Student: The target is a bacterial Hpt domain-containing protein: MTIVTTNPTRQTLFNEQHALASAGGDAEVLREIASLFLADLPRRLDELREAVQLAAFERVAYVAHSLRGSAAVFGSDAAVEATLRLELLAQHRKAEALPAAATEVEFLLRKLAETVAREVVHLEG

The starting nanobody, numbered sequentially, is: QVQLVESGGGLVQAGGSLRLSCAASGSISRFYYMGWYRQAPGKQRELVAAIFSDGDTDYADSVKGRFTLSRDNAKNTVYLQMNSLKPEDTAVYYCNVYSGGDYWGQGTQVTVSS

Predicted structure:
């Protein structure tokens, strides 16, 4: 599910050069960072879904902020922007907007995870 | 179909001021927030300021105290007053409306020279 908008600038999902720089130019360090991200993401998305279902605004903002940090490591402009939006909506207690904004975050992070698994960790399954 | 039209960008010396405006054409009867993002060359697009439907505002830390966002409901327009401009404020500024989906303007260039 993707939020469809008119957007004159494209949003990068994954930026390999940026991700490598985040790891100090060390590909082995980047692979370790990526492996941890992939291993932890399902739990973090479960936490987000639960917090949204409960309208637990502070929890939603906290998880969104944390996920934004992970997205930034991989130069995912799309995921950084989506997680920022979710955090802002939660901070301003816009309960009706949280489900759609969270669904976008989940979609983008799962797509990022697929790309990272293939391009950085070299997993096929 | 909603379109957002920005104006007010340009070239200014450091310490100067600019006022950006964003007028919505079409009907935006419900929205969660309106505001401004900016993107400098080689950087991620970042939120500058947002005004929510209930009037609450939020600002990036880097612009607090220097930029003021306001809205004219009668004209369906938001304004960004940018004072004490710095070279690091140089970017393309994009108007944005979030209503469950995003509407974006074309962007207006702001250039602050030292």
């Amino acid at each position: 599910m993707t939020i469809v908008t008119t957007n004159p600038t494209r949003q990068t999902l994954f930026n390999e050069q940026h991700a490598l720089a985040s790891a100090g130019g060390d590909a082995e360090v980047l692979r370790e960072i990526a492996s941890l991200f992939l291993a932890d993401l399902p739990r973090r998305l479960d936490e987000l879904r639960e917090a949204v279902q409960l309208a637990a605004f502070e929890r939603v903002a906290y998880v969104a902020h944390s996920l934004r940090g992970s997205a930034a490591v991989f130069g995912s402009d799309a995921a950084v922007e989506a997680t920022l939006r979710l955090e802002l909506l939660a901070q301003h207690r816009k309960a009706e907007a949280l489900p759609a904004a969270a669904t976008e975050v989940e979609f983008l992070l799962r797509k990022l995870a697929e790309t990272v698994a293939r391009e950085v960790v070299h997993l096929e399954g | 179909q909603v379109q957002l039209v920005e104006s007010g960008g340009g070239l200014v010396q450091a310490g100067g001021s600019l006022r950006l405006s964003c007028a919505a054409s079409g009907s935006i009867s419900r929205f969660y927030y309106m505001g401004w993002y900016r993107q400098a060359p080689g950087k991620q697009r970042e939120l500058v300021a947002a005004i929510f439907s209930d009037g609450d505002t939020d600002y990036a830390d880097s612009v607090k105290g220097r930029f003021t966002l306001s809205r004219d409901n009668a004209k369906n327009t938001v304004y960004l007053q940018m004072n004490s401009l710095k070279p690091e404020d140089t970017a393309v500024y994009y108007c944005n409306v979030y209503s469950g989906g995003d509407y974006w303007g074309q962007g207006t260039q702001v250039t602050v020279s030292s």

Structures and effects on binding all come from computed predictions, not measurements.

What do the binder swaps D54Q and Y98G do?

Tutor: They are predicted to be very damaging, leaving no reliable pose. Binder D54 pairs with target K94, and Y98 rests against target R85 and L89. Losing either the charge or the ring could be responsible.

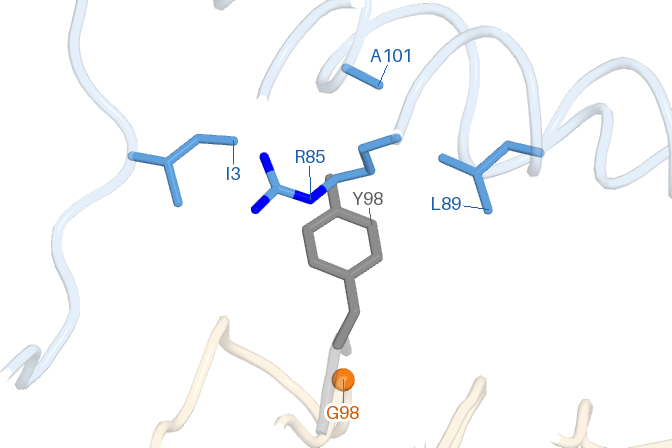
Y98G overlaid on the parent's pose, with the old residue gray, the new orange, and target R85 and L89 blue. Here and below, any dashes link polar atoms that lie close in one sampled model; the text counts only contacts that most of the models share.

Student: What about Y33F with D102E?

Tutor: Predicted affinity rises, making this the parent. In CDR1, F33 touches target R85 and L89 just as tyrosine does, so the hydroxyl seems dispensable. In CDR3, the longer E102 keeps the salt bridge to R85 and adds packing against it. Either swap may account for the gain, which comes despite some lost framework contacts.

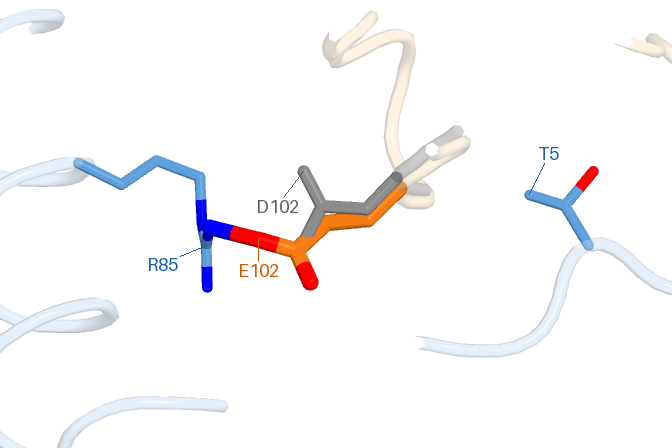
D102E beside target T5 and R85.

Student: And F52L with Y98K?

Tutor: These are expected to hurt badly, and the binder cannot be confidently placed. They remove the rings lying against target L88, H92 and K94, and against R85 and L89, respectively. Lysine might also repel R85.

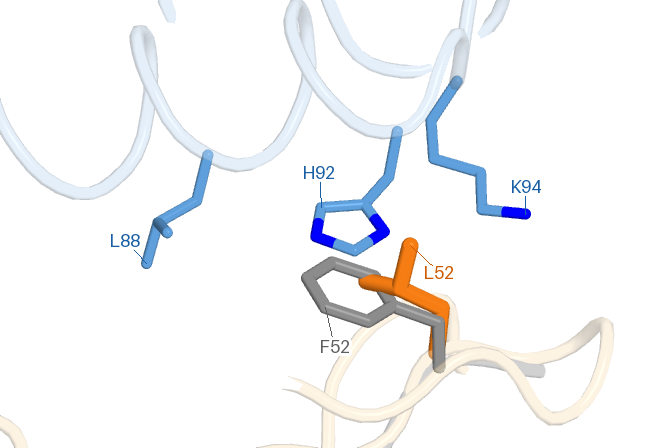
F52L on the parent's pose, near target L88, H92 and K94.

Student: How do D54E and E102N fare?

Tutor: They are predicted to be beneficial, and both carry forward. Binder N102 trades the bridge to target R85 for packing and a backbone hydrogen bond with T5. Binder E54 only grazes target K94, but its CDR2 neighbours S53 and D56 gain hydrogen bonds to target K94 and H92. These new contacts may outweigh the lost salt bridges.

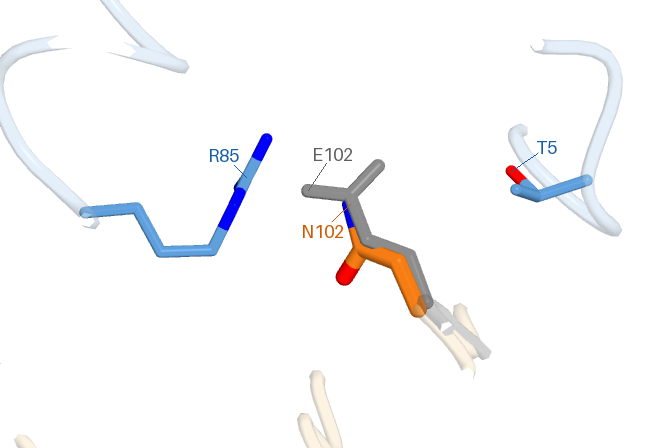
E102N with target T5 and R85.

Student: What happens with F52S and S53G?

Tutor: Predicted affinity falls steeply, with no dependable pose. CDR2 gives up both its ring against target L88, H92 and K94 and the serine that bonds to K94. Such small replacements probably leave this patch uncovered.

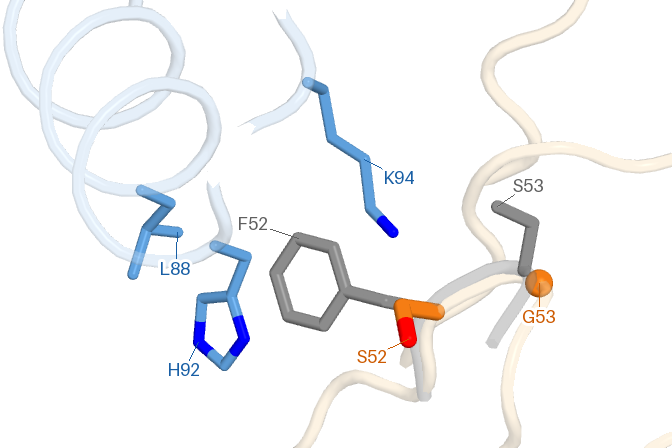
F52S and S53G on the parent's pose, by target L88, H92 and K94.

Student: Suppose the swaps are D56E and N102D?

Tutor: Predicted affinity decreases. Binder E56 and D102 form salt bridges with target K94 and R85, but hydrogen bonds to target H92, T5 and T6 disappear, as does some framework packing. Extra charge pairs apparently do not repay those losses.

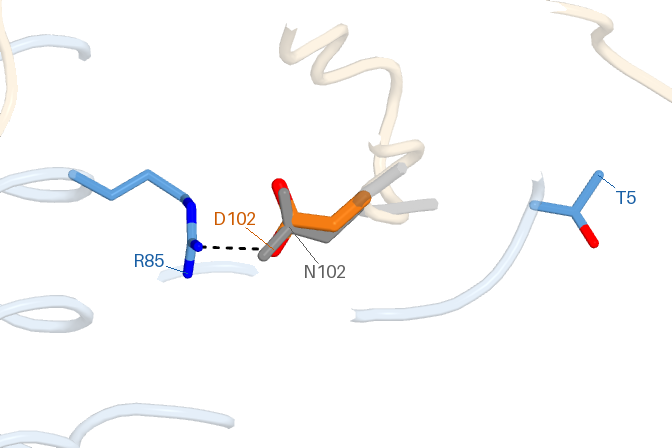
N102D near target T5 and R85.

Student: What of Y32R with Y98E?

Tutor: This candidate is predicted to be strongly deleterious, and its pose shifts. Binder Y32 in CDR1 spans target L89, K94, E96 and A97, whereas arginine keeps only A97. Binder E98 retains target R85 but loses L89. Charged groups are plausibly poor partners for that leucine.

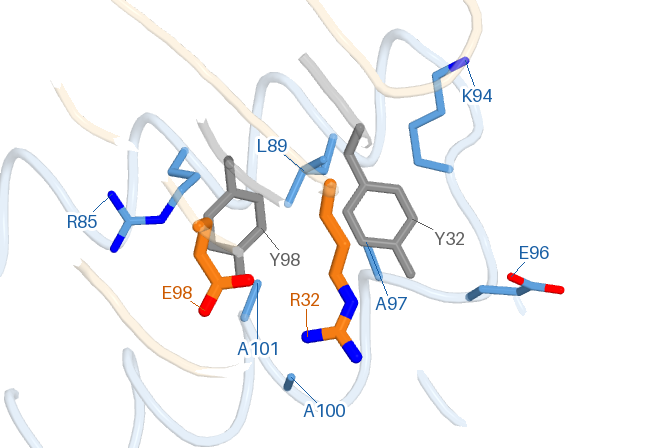
Y32R and Y98E among target R85, L89, K94, E96 and A97.

Student: And N102Y with Y103T?

Tutor: They are expected to hurt greatly, and no trustworthy pose emerges. In the parent, N102 bonds to target T5 while Y103 merely brushes target T6. A ring at 102 may be too bulky, but the contacts do not settle it.

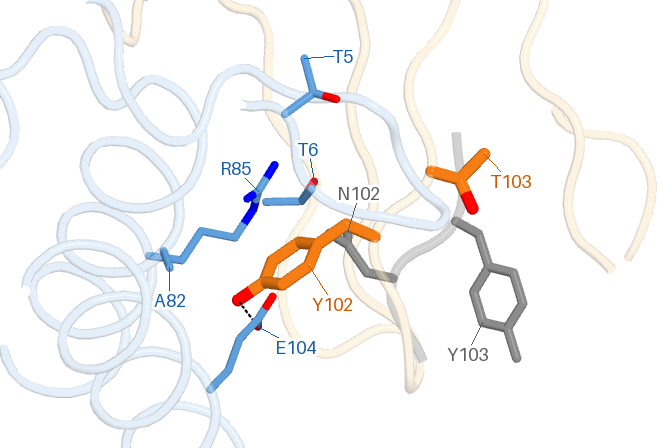
N102Y and Y103T near target T5, T6 and R85.

Student: How about Y32E and D56Y?

Tutor: Predicted affinity falls sharply, leaving the placement uncertain. The binder loses the ring against target L89 and A97, plus the aspartate that bonds to target H92. The new glutamate might also be repelled by target E96.

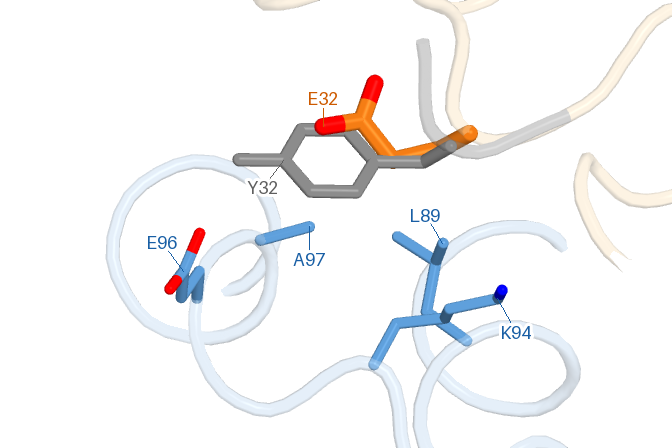
Y32E with target L89, K94, E96 and A97.

Student: What does Y32R do alongside E54D?

Tutor: The pair is predicted to be highly damaging, with no convincing pose. Binder E54 hardly reaches target K94, and aspartate serves there in earlier parents. Suspicion therefore falls on losing Y32's broad packing, although that swap is not isolated.

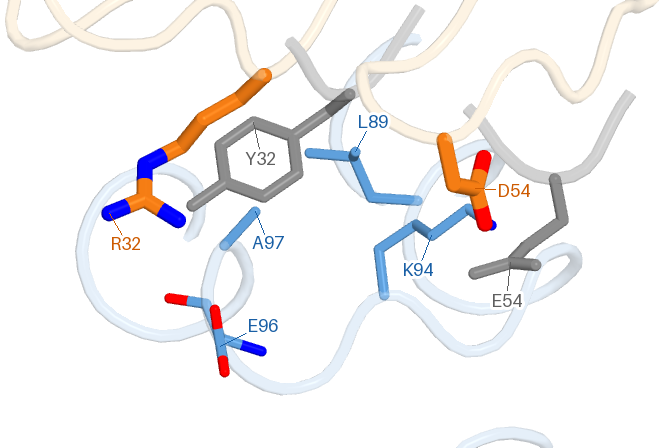
Y32R and E54D by target L89, K94, E96 and A97.

Student: And F52Y with Y98L?

Tutor: Predicted affinity decreases greatly. Binder Y52 keeps target H92 and K94 but loses L88, while binder L98 keeps target L89 but loses R85. CDR1 packing also thins, despite a new hydrogen bond from Y32 to target E96. Leucine may lack the reach of a flat ring.

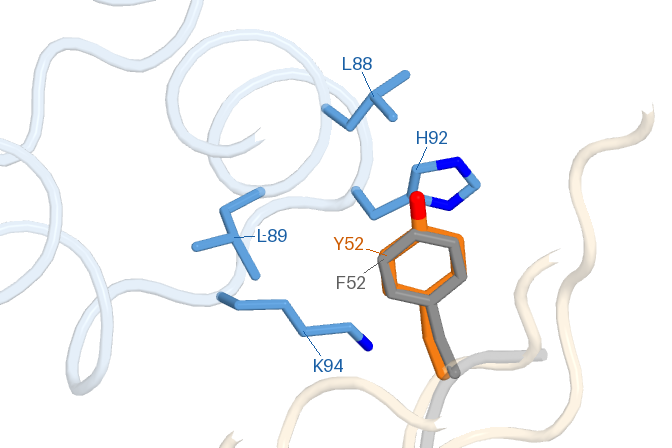
F52Y beside target L88, L89, H92 and K94.

Student: What follows from D58H and N102D?

Tutor: They are predicted to be severely deleterious, and the pose is unresolved. Binder D58 hydrogen-bonds to target H92 and touches L88, which histidine may not reproduce. Replacing N102 could also cost its contact with target T5, as in the earlier N102D candidate.

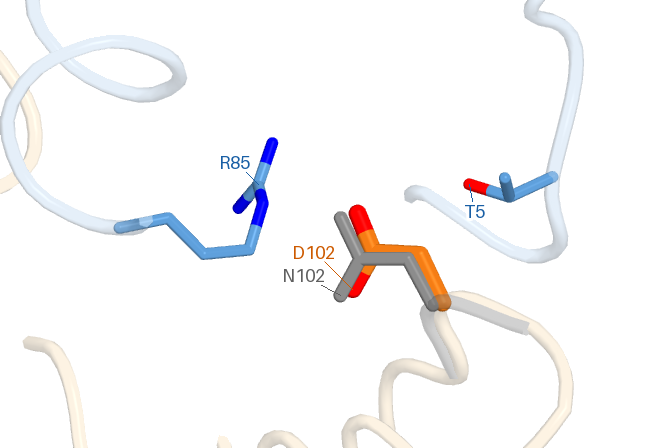
N102D on the parent's pose, with target T5 and R85.

Student: How does S53P with T57I turn out?

Tutor: It is predicted to be advantageous and becomes the parent. Binder P53 gives up serine's hydrogen bond to target K94, and position 57 goes from skimming target H92 to no consistent contact. Framework L47 gains target L84, while binder F52 and D56 lose some contacts. This does not readily explain the gain, though proline might stiffen CDR2 usefully.

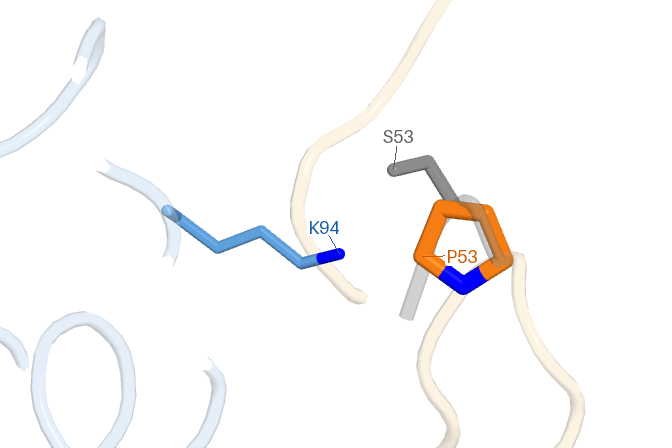
S53P near target K94.

Student: What about F52A and N102P?

Tutor: These are expected to hurt severely, and no reliable complex emerges. Alanine removes the ring against target H92. Binder N102 now only skims target T5 and R85, but proline could distort the CDR3 backbone.

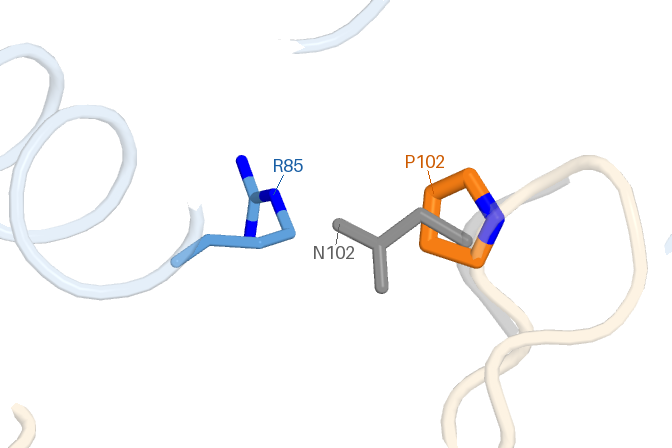
N102P on the parent's pose, beside target R85.

Student: And Y32V with F52L?

Tutor: Predicted affinity falls, and the binder shifts. Its V32 loses tyrosine's contacts with target L89, K94 and A97, although L52 reaches target L88 and L89 as well as H92. New polar contacts appear, but framework Q44 leaves target D77 and V80. Valine may be too short to hold CDR1 against the target.

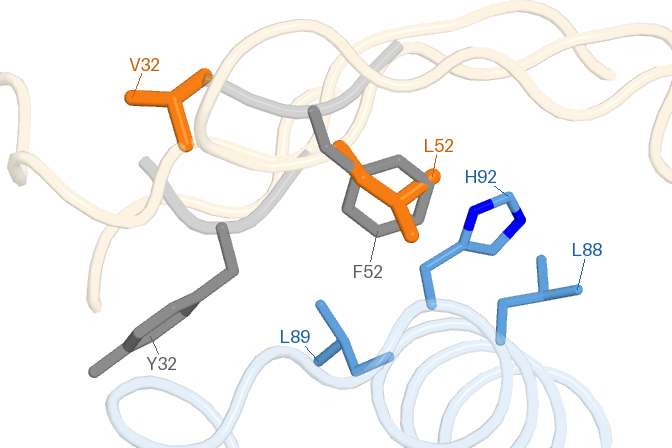
Y32V and F52L near target L88, L89 and H92, with the parent overlaid on the new pose.

Student: What do Y32I and N102S give?

Tutor: A large decrease in predicted affinity. Binder S102 gains a hydrogen bond to target R85, but I32 scarcely reaches target L89 and A97, and framework contacts with target D77 and L84 weaken. Hydrophobicity alone seems insufficient at position 32.

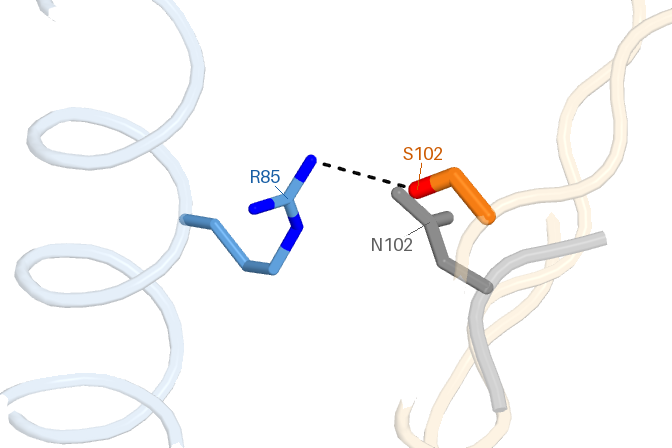
N102S beside target R85.

Student: And F52N with Y103H?

Tutor: They are predicted to be very damaging, and the binder docks differently. Its N52 bonds to target E58 instead of lying against H92, while binder H103 loses tyrosine's faint contact with target V4. The ring at 52 may help set the orientation.

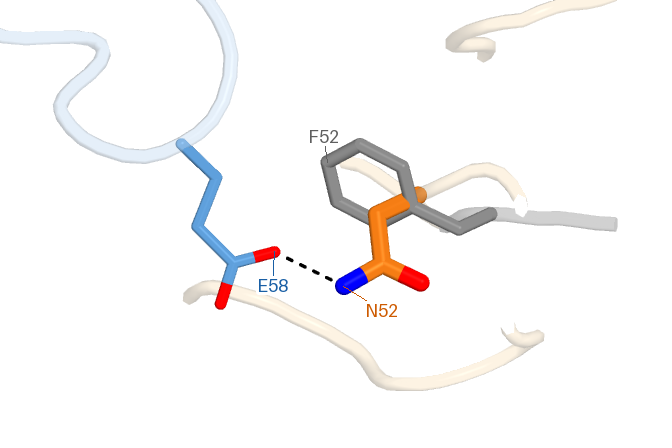
F52N by target E58, with the parent overlaid on the new pose.

Student: Which candidate is best overall?

Tutor: The one carrying Y33F, S53P, D54E, T57I and D102N. Its predicted affinity is far above the starting design's, and its interface is confidently modelled: QVQLVESGGGLVQAGGSLRLSCAASGSISRFYFMGWYRQAPGKQRELVAAIFPEGDIDYADSVKGRFTLSRDNAKNTVYLQMNSLKPEDTAVYYCNVYSGGNYWGQGTQVTVSS

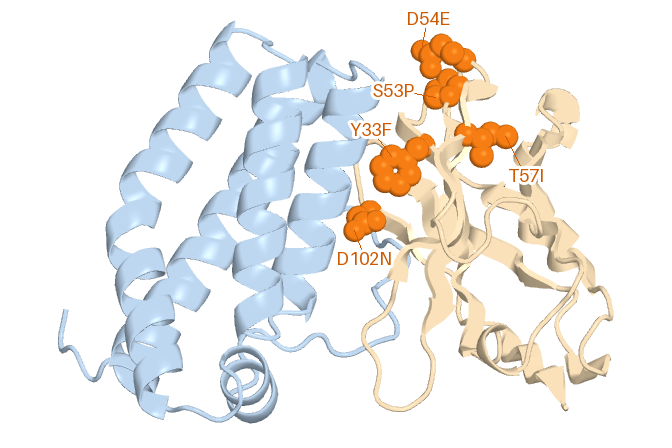
The whole complex, with the target pale blue, the binder pale orange and changed side chains as orange spheres.

Student: So what does this target want from a binder?

Tutor: The predictions favor aromatic rings at binder positions 32, 33 and 98, covering target L89 and neighbouring R85, K94 and A97, plus phenylalanine at 52 against target H92. They favor keeping binder D56 and D58 around that histidine, an acid at 54 near target K94, and neutral asparagine at 102. Proline at 53 with isoleucine at 57 also suits CDR2.

The unchanged framework contributes too. Its R45 bridges to target E81 and bonds to N7 and T9, its Q44 meets target D77 and V80, and its L47 covers target L84 and L88.

The predictions disfavor replacing binder Y32, F52 or Y98, even with other hydrophobic residues, and adding salt bridges at the expense of packing and hydrogen bonds. Because the swaps come in pairs, each single-position preference remains an inference.